# A nanobody against a Pseudomonas immunity protein

The target was the Immunity protein 40 domain-containing protein from Pseudomonas, or possibly one domain of it.

Target sequence: MVIFWSEEIDAILDAGDSLESSGVRNWALTPVQAIDAIVRLSDAGVAILGGDVYVLGLGHVEQDYNSWFCNKDNFESEADFVVRSALEAREYVECYGVSNDGVFFALVPRA

Starting nanobody, numbered sequentially along the chain: QVQLQESGGGLVQAGGSLRLSCAASGNIYSIPAVGWYRQAPGKEREFVAAIFRDGDTFYADSVKGRFTISRDNAKNTVYLQMNSLKPEDTAVYYCASKALGYWGQGTQVTVSS

This is the structural model for those sequences.
Amino acid sequence: MVIFWSEEIDAILDAGDSLESSGVRNWALTPVQAIDAIVRLSDAGVAILGGDVYVLGLGHVEQDYNSWFCNKDNFESEADFVVRSALEAREYVECYGVSNDGVFFALVPRA
Amino acid sequence: QVQLQESGGGLVQAGGSLRLSCAASGNIYSIPAVGWYRQAPGKEREFVAAIFRDGDTFYADSVKGRFTISRDNAKNTVYLQMNSLKPEDTAVYYCASKALGYWGQGTQVTVSS
Repeated sequence: MVIFWSEEIDAILDAGDSLESSGVRNWALTPVQAIDAIVRLSDAGVAILGGDVYVLGLGHVEQDYNSWFCNKDNFESEADFVVRSALEAREYVECYGVSNDGVFFALVPRA
Repeated sequence: QVQLQESGGGLVQAGGSLRLSCAASGNIYSIPAVGWYRQAPGKEREFVAAIFRDGDTFYADSVKGRFTISRDNAKNTVYLQMNSLKPEDTAVYYCASKALGYWGQGTQVTVSS
């Protein structure tokens, strides 16, 4: 079994389509799958450092080079960072998914 | 094309209360989440609280139990009720949709000891 992040994190993210064929050790999640994964990562105490947007092209998902980042602030607790990173990820996914059809998200967990 | 405008800031003694308002010029329901952020002089802007359009709320640990975020869709407005204020809460408070890049101009809250 090939682990990309950890057994626990991979079990959450593998709801999406594998990006291994594109050389990326991650999964492309639909907006609904991404929101569910964000909740489950947050419940597991795993912060989300950001993510990348993918679009359907030529019969497969391709990176469209839109992304977001969420860095921990200097005096922010780990628990606060988990909460803030999840809300920022969810906001990005909902904003982007409403405006665009055929988009997918690869989440970058703090592993 | 939504503009956000904060109001309700001011000077208050420690232990007091203030209620901040964030009025939207467009349909606030088109924004998935509205948050409050604050910046004290010489510090980085920090997250305070956020509310999603489905009603879910999020708070920083430093404000839990003292601050309450809420929304009134009929008034197109998000509120931050701030109770038990401390001098450490002194900052410029911004309402925002960080993902969409919409930020208000900020409202000053000053808590004297």

Every structure and every judgment of binding here came from computational prediction, and none was measured.

## CDR3 and CDR2 near the target's E91 and R90

The first candidate carried S97R in the binder's CDR3, and its predicted binding was far weaker than that of the starting design. In the parent, S97 made a hydrogen bond to the target's E91. An arginine might seem a natural partner for that glutamate, but the mutant could not be placed on the target with any confidence. Arginine is much longer than serine, and there may have been no room for it so close to E91. The starting design remained the parent.

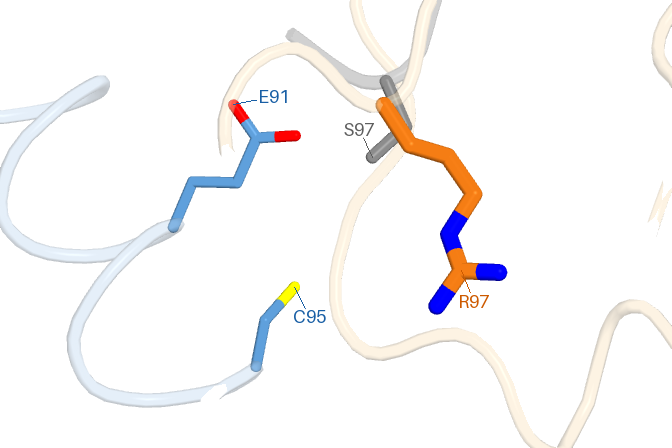
S97R is shown with the target's E91 and C95, with the old side chain in gray, the new one in orange and target residues in blue. Here and below, any dashes link polar atoms that lie close in one sampled model; the text goes by what most predictions agree on, which may be fewer bonds.

F52L, in CDR2, was predicted to improve binding. The binder's F52 had lain against the target's L87, R90, E91 and E94, whereas leucine kept only the contact with R90. Elsewhere, the binder's F58 gained a contact with the target's A86, and its D54 came close to the like charge of the target's E94. These changes did not clearly explain the gain, although a smaller nonpolar side chain may have let the loop settle more comfortably. This candidate became the parent.

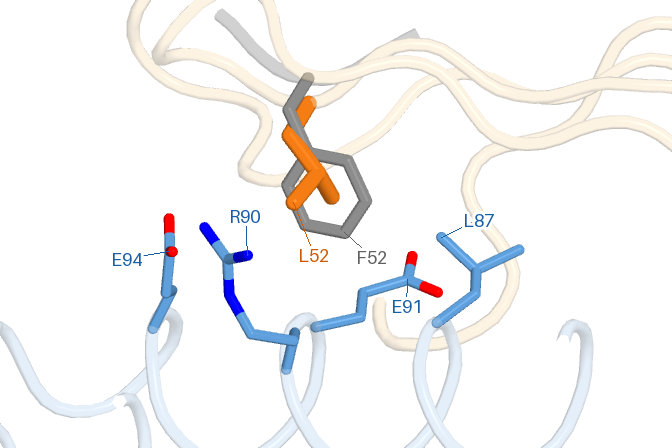
F52L is shown among the target's L87, R90, E91 and E94.

D54E, also in CDR2, gave a much poorer predicted binder. The binder's D54 formed a salt bridge with the target's R90 while lying near the target's negatively charged E94. Glutamate kept the charge and added just one methylene group, yet the model found no reliable binding arrangement. The extra reach may have moved the carboxylate away from R90 or toward E94. The parent kept its aspartate.

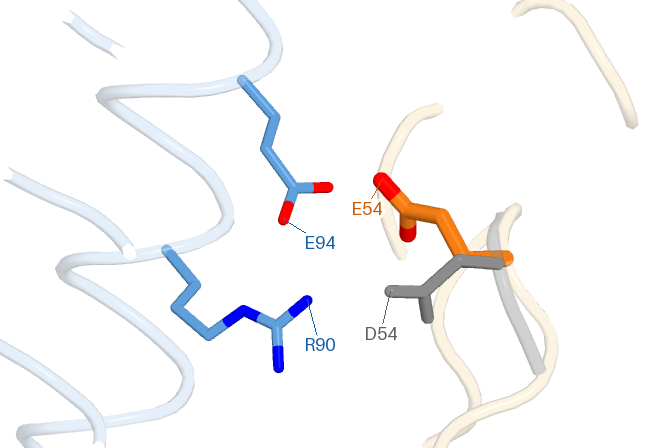
D54E is shown beside the target's R90 and E94.

## The base of CDR3

S97D was predicted to destabilize the complex severely. In the F52L parent, the binder's S97 only grazed the target's E91, and with aspartate in its place the position of the nanobody became uncertain. A carboxylate beside a glutamate would be expected to repel it. Since arginine had also fared badly, however, charge sign could not be the whole story, and the site may simply have tolerated neither added size nor charge.

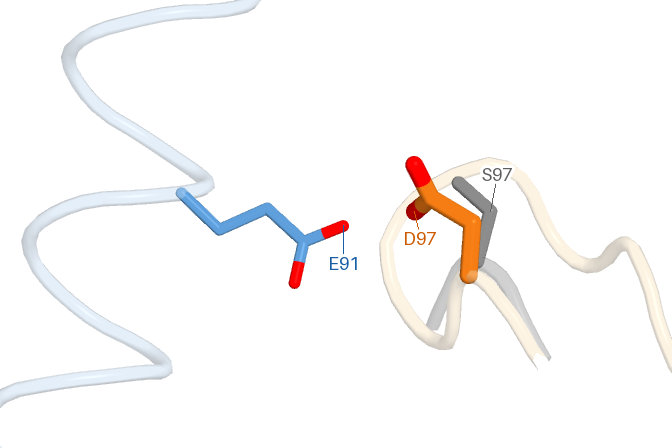
S97D is shown next to the target's E91.

With S97P, predicted binding was far weaker. The light touch between the binder's serine and the target's E91 gave way to a model with no dependable interface. Proline is compact and uncharged, but it lacks both the hydroxyl and the backbone NH, and its ring may have distorted the start of CDR3. Serine stayed, apparently mattering more than its slight contact suggested.

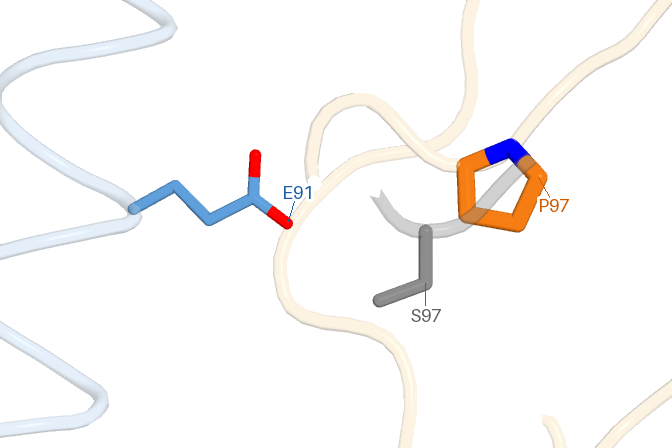
S97P is shown with the target's E91.

The neighboring mutation K98Y was predicted to impair binding greatly. The binder's K98 lay against the target's E88 and formed a salt bridge with it, made a backbone hydrogen bond to the target's E91, and sat near the like charge of the target's R84. The tyrosine variant yielded no trustworthy complex. It both removed a charge and introduced a rigid ring, so this candidate alone could not distinguish a lost salt bridge from crowding. It was not carried forward.

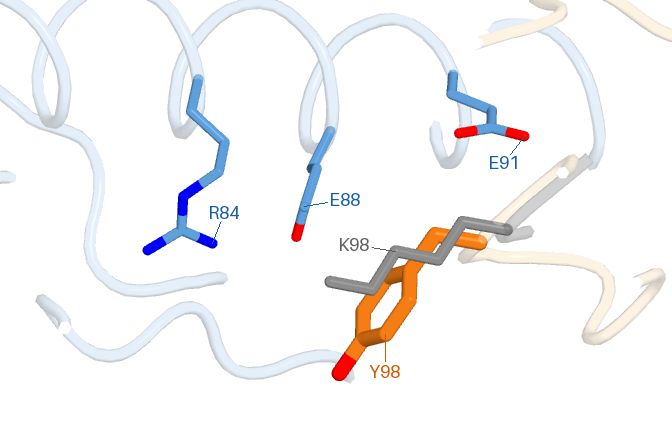
K98Y is shown with the target's R84, E88 and E91.

## CDR2 and CDR1 along the target's helix

F58P, in CDR2, made a poorer predicted binder. The binder's F58 covered a nonpolar patch formed by the target's V83, A86 and L87, while proline made only a glancing contact with V83. The binder's L52 gained a contact with L87, and its D54 no longer lay close to the target's E94, but these shifts did not make up the difference. Uncovering the patch probably cost hydrophobic contact, and proline may also have strained the backbone. The parent was unchanged.

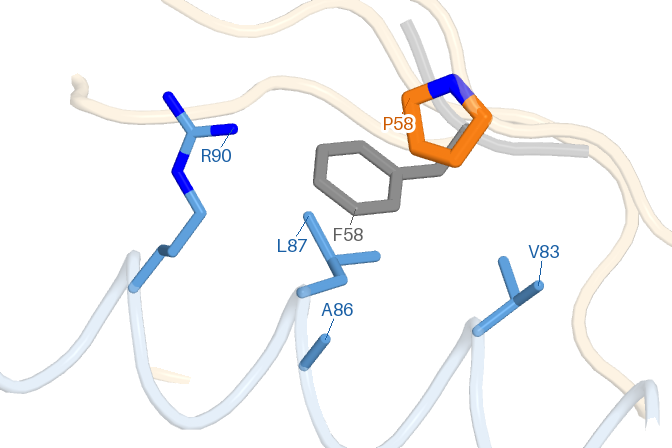
F58P is shown opposite the target's V83, A86, L87 and R90.

L52S was predicted to impair binding severely. The binder's L52 rested against the target's R90, and the serine variant had no well-defined position on the target. Arginine has a hydrocarbon stem that can support a nonpolar neighbor, and a short, polar serine would offer it little. The gain from F52L therefore did not seem to reflect a simple preference for smaller residues, and leucine was retained.

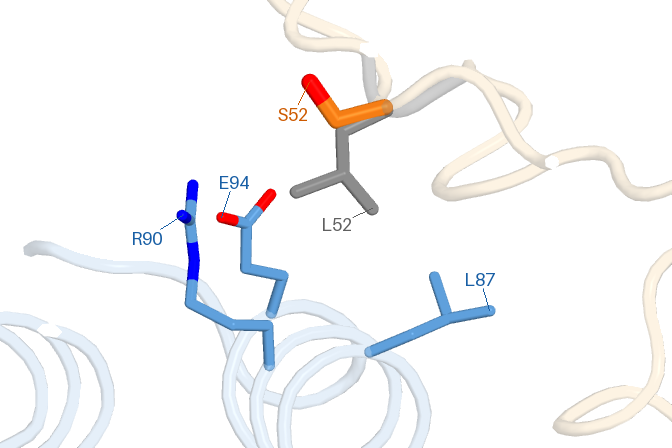
L52S is shown laid onto the parent's pose, with the target's L87, R90 and E94.

In CDR1, P32A left predicted binding much weaker. The binder's P32 sat against the target's E94 and C95, at the end of the helical stretch that the nanobody contacted. With alanine, the model could not settle on a bound arrangement. Proline supplies a small nonpolar surface and also restricts the backbone, and losing either property could have loosened this part of the interface. The mutation was dropped.

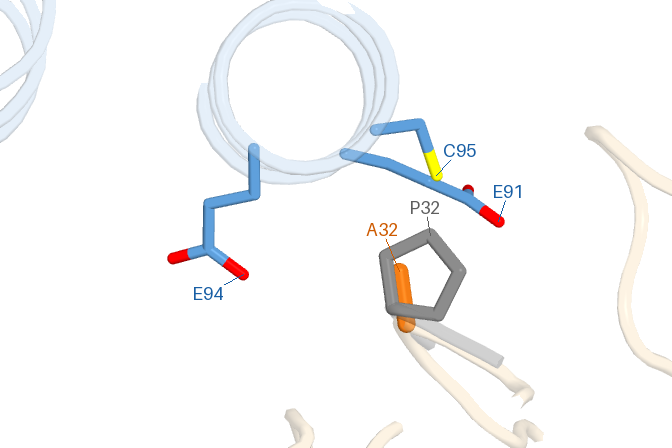
P32A is shown near the target's E91, E94 and C95.

A50I, at the start of CDR2, was predicted to destabilize the complex greatly. The methyl group of the binder's A50 touched the target's L87. Isoleucine would suit a leucine partner chemically, but no credible complex emerged. The likely reason was that alanine already filled the available space, so that a branched side chain held the two surfaces apart. Alanine remained.

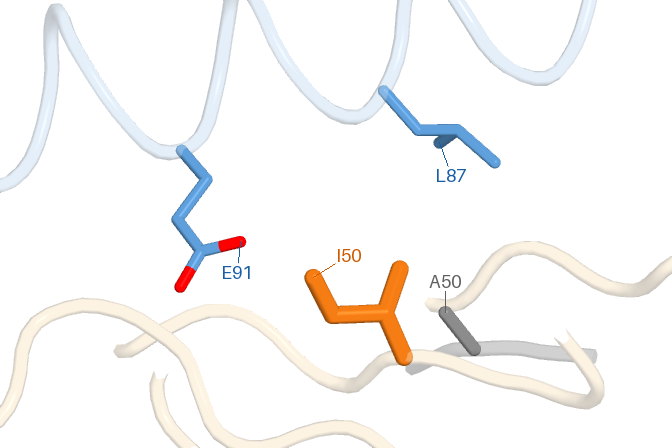
A50I is shown with the target's L87 and E91.

The candidate with A33I, in CDR1, was a far poorer predicted binder than the parent. The binder's A33 lay against the target's E91, and the isoleucine variant could not be positioned reliably. Added bulk may have crowded E91 or shut its carboxylate off from water and polar partners. As at position 50, the parent kept its alanine.

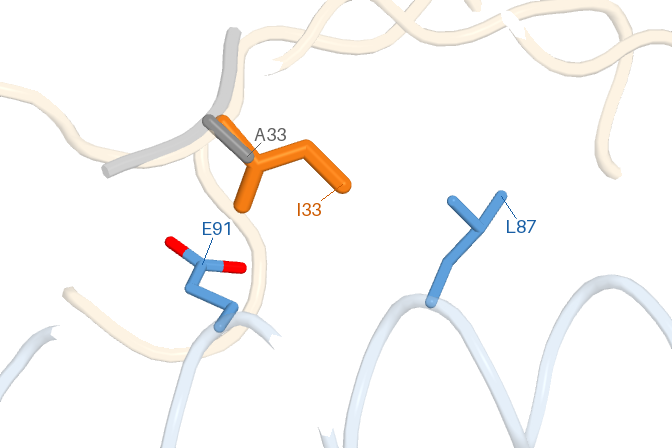
A33I is shown with the target's L87 and E91.

P32L was predicted to impair binding by a wide margin. Leucine offered more nonpolar surface than the binder's proline had presented to the target's E94 and C95, yet the modelled interface was too uncertain to interpret. Both a smaller and a larger nonpolar replacement had now fared badly. This suggested that the site depended on proline's particular shape or its hold on the CDR1 backbone, and P32 was kept.

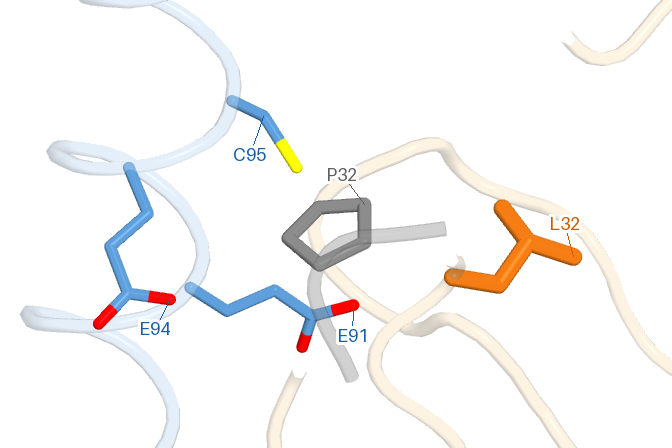
P32L is shown with the target's E91, E94 and C95.

## CDR2 and CDR3 on either side of the target's E91

F58M left predicted binding about the same. Methionine kept the binder's contact with the target's L87 but gave up those that phenylalanine had made with V83 and A86. Taken with the proline result, this suggested that a sizable nonpolar side chain able to reach L87 was enough to hold the position, even without an aromatic ring. With no clear gain, the F52L design remained the parent.

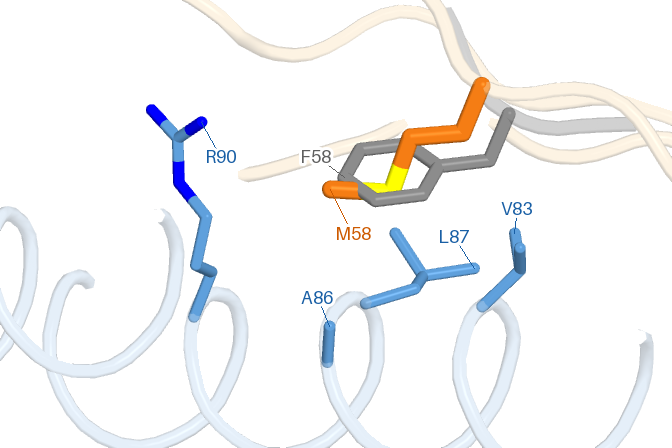
F58M is shown opposite the target's V83, A86, L87 and R90.

For L52Q, predicted binding was much weaker. Glutamine is close to leucine in size, but it put a polar amide where the binder had leaned on the target's R90, and no convincing complex was obtained. Lack of bulk could have explained the serine result but hardly this one. Together, the two pointed to a need for nonpolar character at position 52, and leucine stayed.

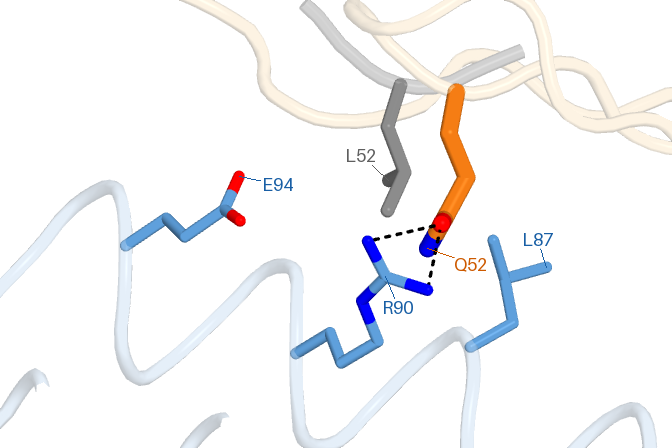
L52Q is shown among the target's L87, R90 and E94.

A99V, in CDR3, was predicted to stabilize the complex. In the parent, the binder's A99 touched the target's E91 and made a backbone hydrogen bond to it. Valine preserved both interactions and also reached the target's Y92 and C95. Its added methyl groups appeared to fill spare room beside these largely nonpolar side chains, room that the binder's A33 and A50 seemed to lack. This candidate, carrying F52L and A99V, became the parent.

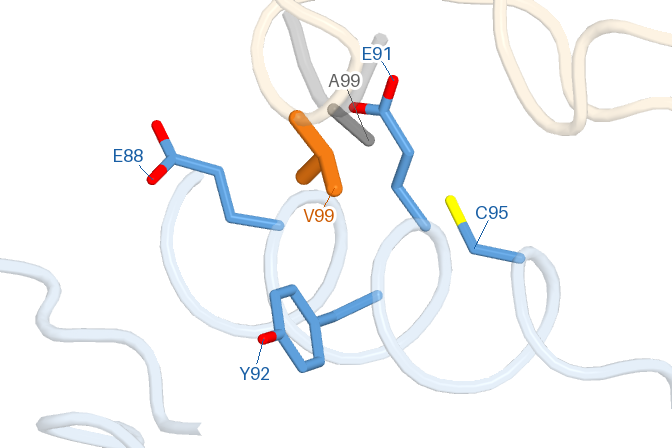
A99V is shown with the target's E88, E91, Y92 and C95.

L52Y gave a much poorer predicted binder. In place of the contact between the binder's leucine and the target's R90, the model offered no arrangement that could be trusted. The starting design had accommodated phenylalanine here, so the ring alone was an unlikely explanation, although the surrounding sequence had since changed. The hydroxyl may have added too much length or, as with serine and glutamine, unwelcome polarity. The parent kept L52.

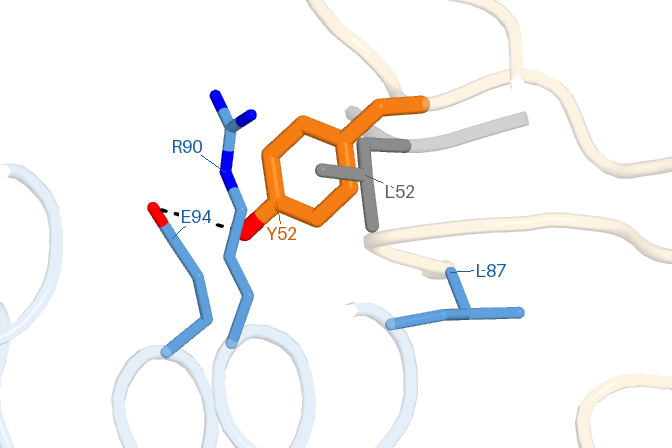
L52Y is shown among the target's L87, R90 and E94.

K98S made no appreciable difference to predicted binding. Serine only brushed the target's E88 and E91, so the binder lost its salt bridge with E88 but also shed a positive charge near the target's R84. These effects may have roughly cancelled. The salt bridge thus appeared dispensable, at least in this parent, which made bulk or shape the likelier trouble with K98Y. Lysine was retained.

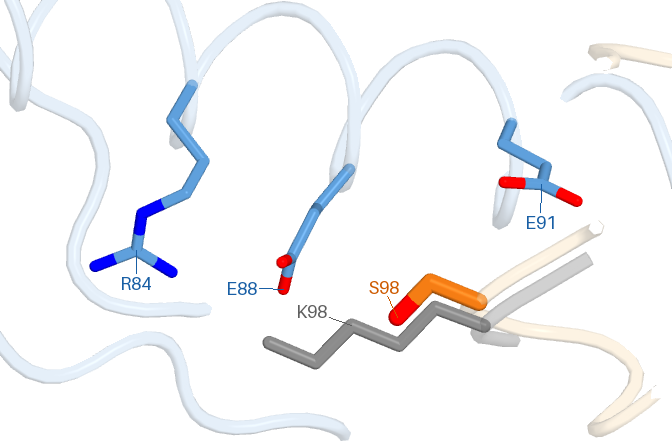
K98S is shown with the target's R84, E88 and E91.

With F58Y, predicted binding was stronger. Tyrosine kept the binder's contacts with the target's V83, A86 and L87 and extended to R90. The binder's D56, a salt-bridge partner of R90, also came to lie closely against that arginine. The ring probably continued to cover the nonpolar patch, while the hydroxyl end suited its polar border. The mutation was carried forward.

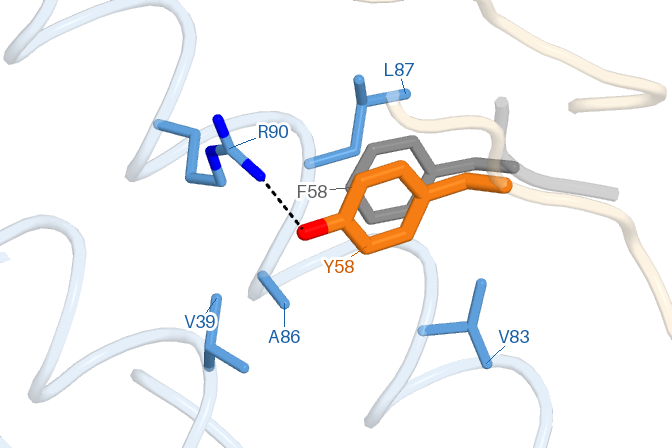
F58Y is shown with the target's V39, V83, A86, L87 and R90.

## The complex as a whole

The best design overall combined F52L, F58Y and A99V. It was a far better predicted binder than the starting nanobody, although its interface was modelled with only moderate confidence.

Final sequence: QVQLQESGGGLVQAGGSLRLSCAASGNIYSIPAVGWYRQAPGKEREFVAAILRDGDTYYADSVKGRFTISRDNAKNTVYLQMNSLKPEDTAVYYCASKVLGYWGQGTQVTVSS

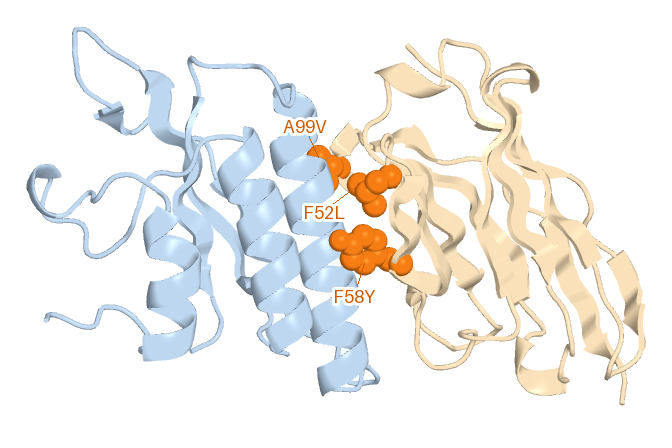
The final complex is shown with the target in pale blue, the binder in pale orange and the side chains that differ from the start as orange spheres.

## What the target wants from a binder

The predictions favored a close fit along the target's helical surface from V83 to C95. Its V83, A86 and L87 patch called for a sizable, largely nonpolar residue at binder position 58, with tyrosine best, methionine comparable to phenylalanine, and proline poorer. The binder's A50 and its untested framework residue F47 also met L87. The target's R90 was best served by a nonpolar leucine at binder position 52 and by salt bridges from D54 and the untested D56. Near the target's Y92 and C95, valine was preferred to alanine at binder position 99, and proline at position 32 suited E94 and C95.

The predictions disfavored added bulk at the binder's A33 and A50, a longer acid at 54, polar groups at 52, and every replacement tried for P32 and S97. Position 98 accepted lysine or serine but not tyrosine. Each predicted gain came from a modest change in the size of an already nonpolar side chain, with the binder's charges left as they were.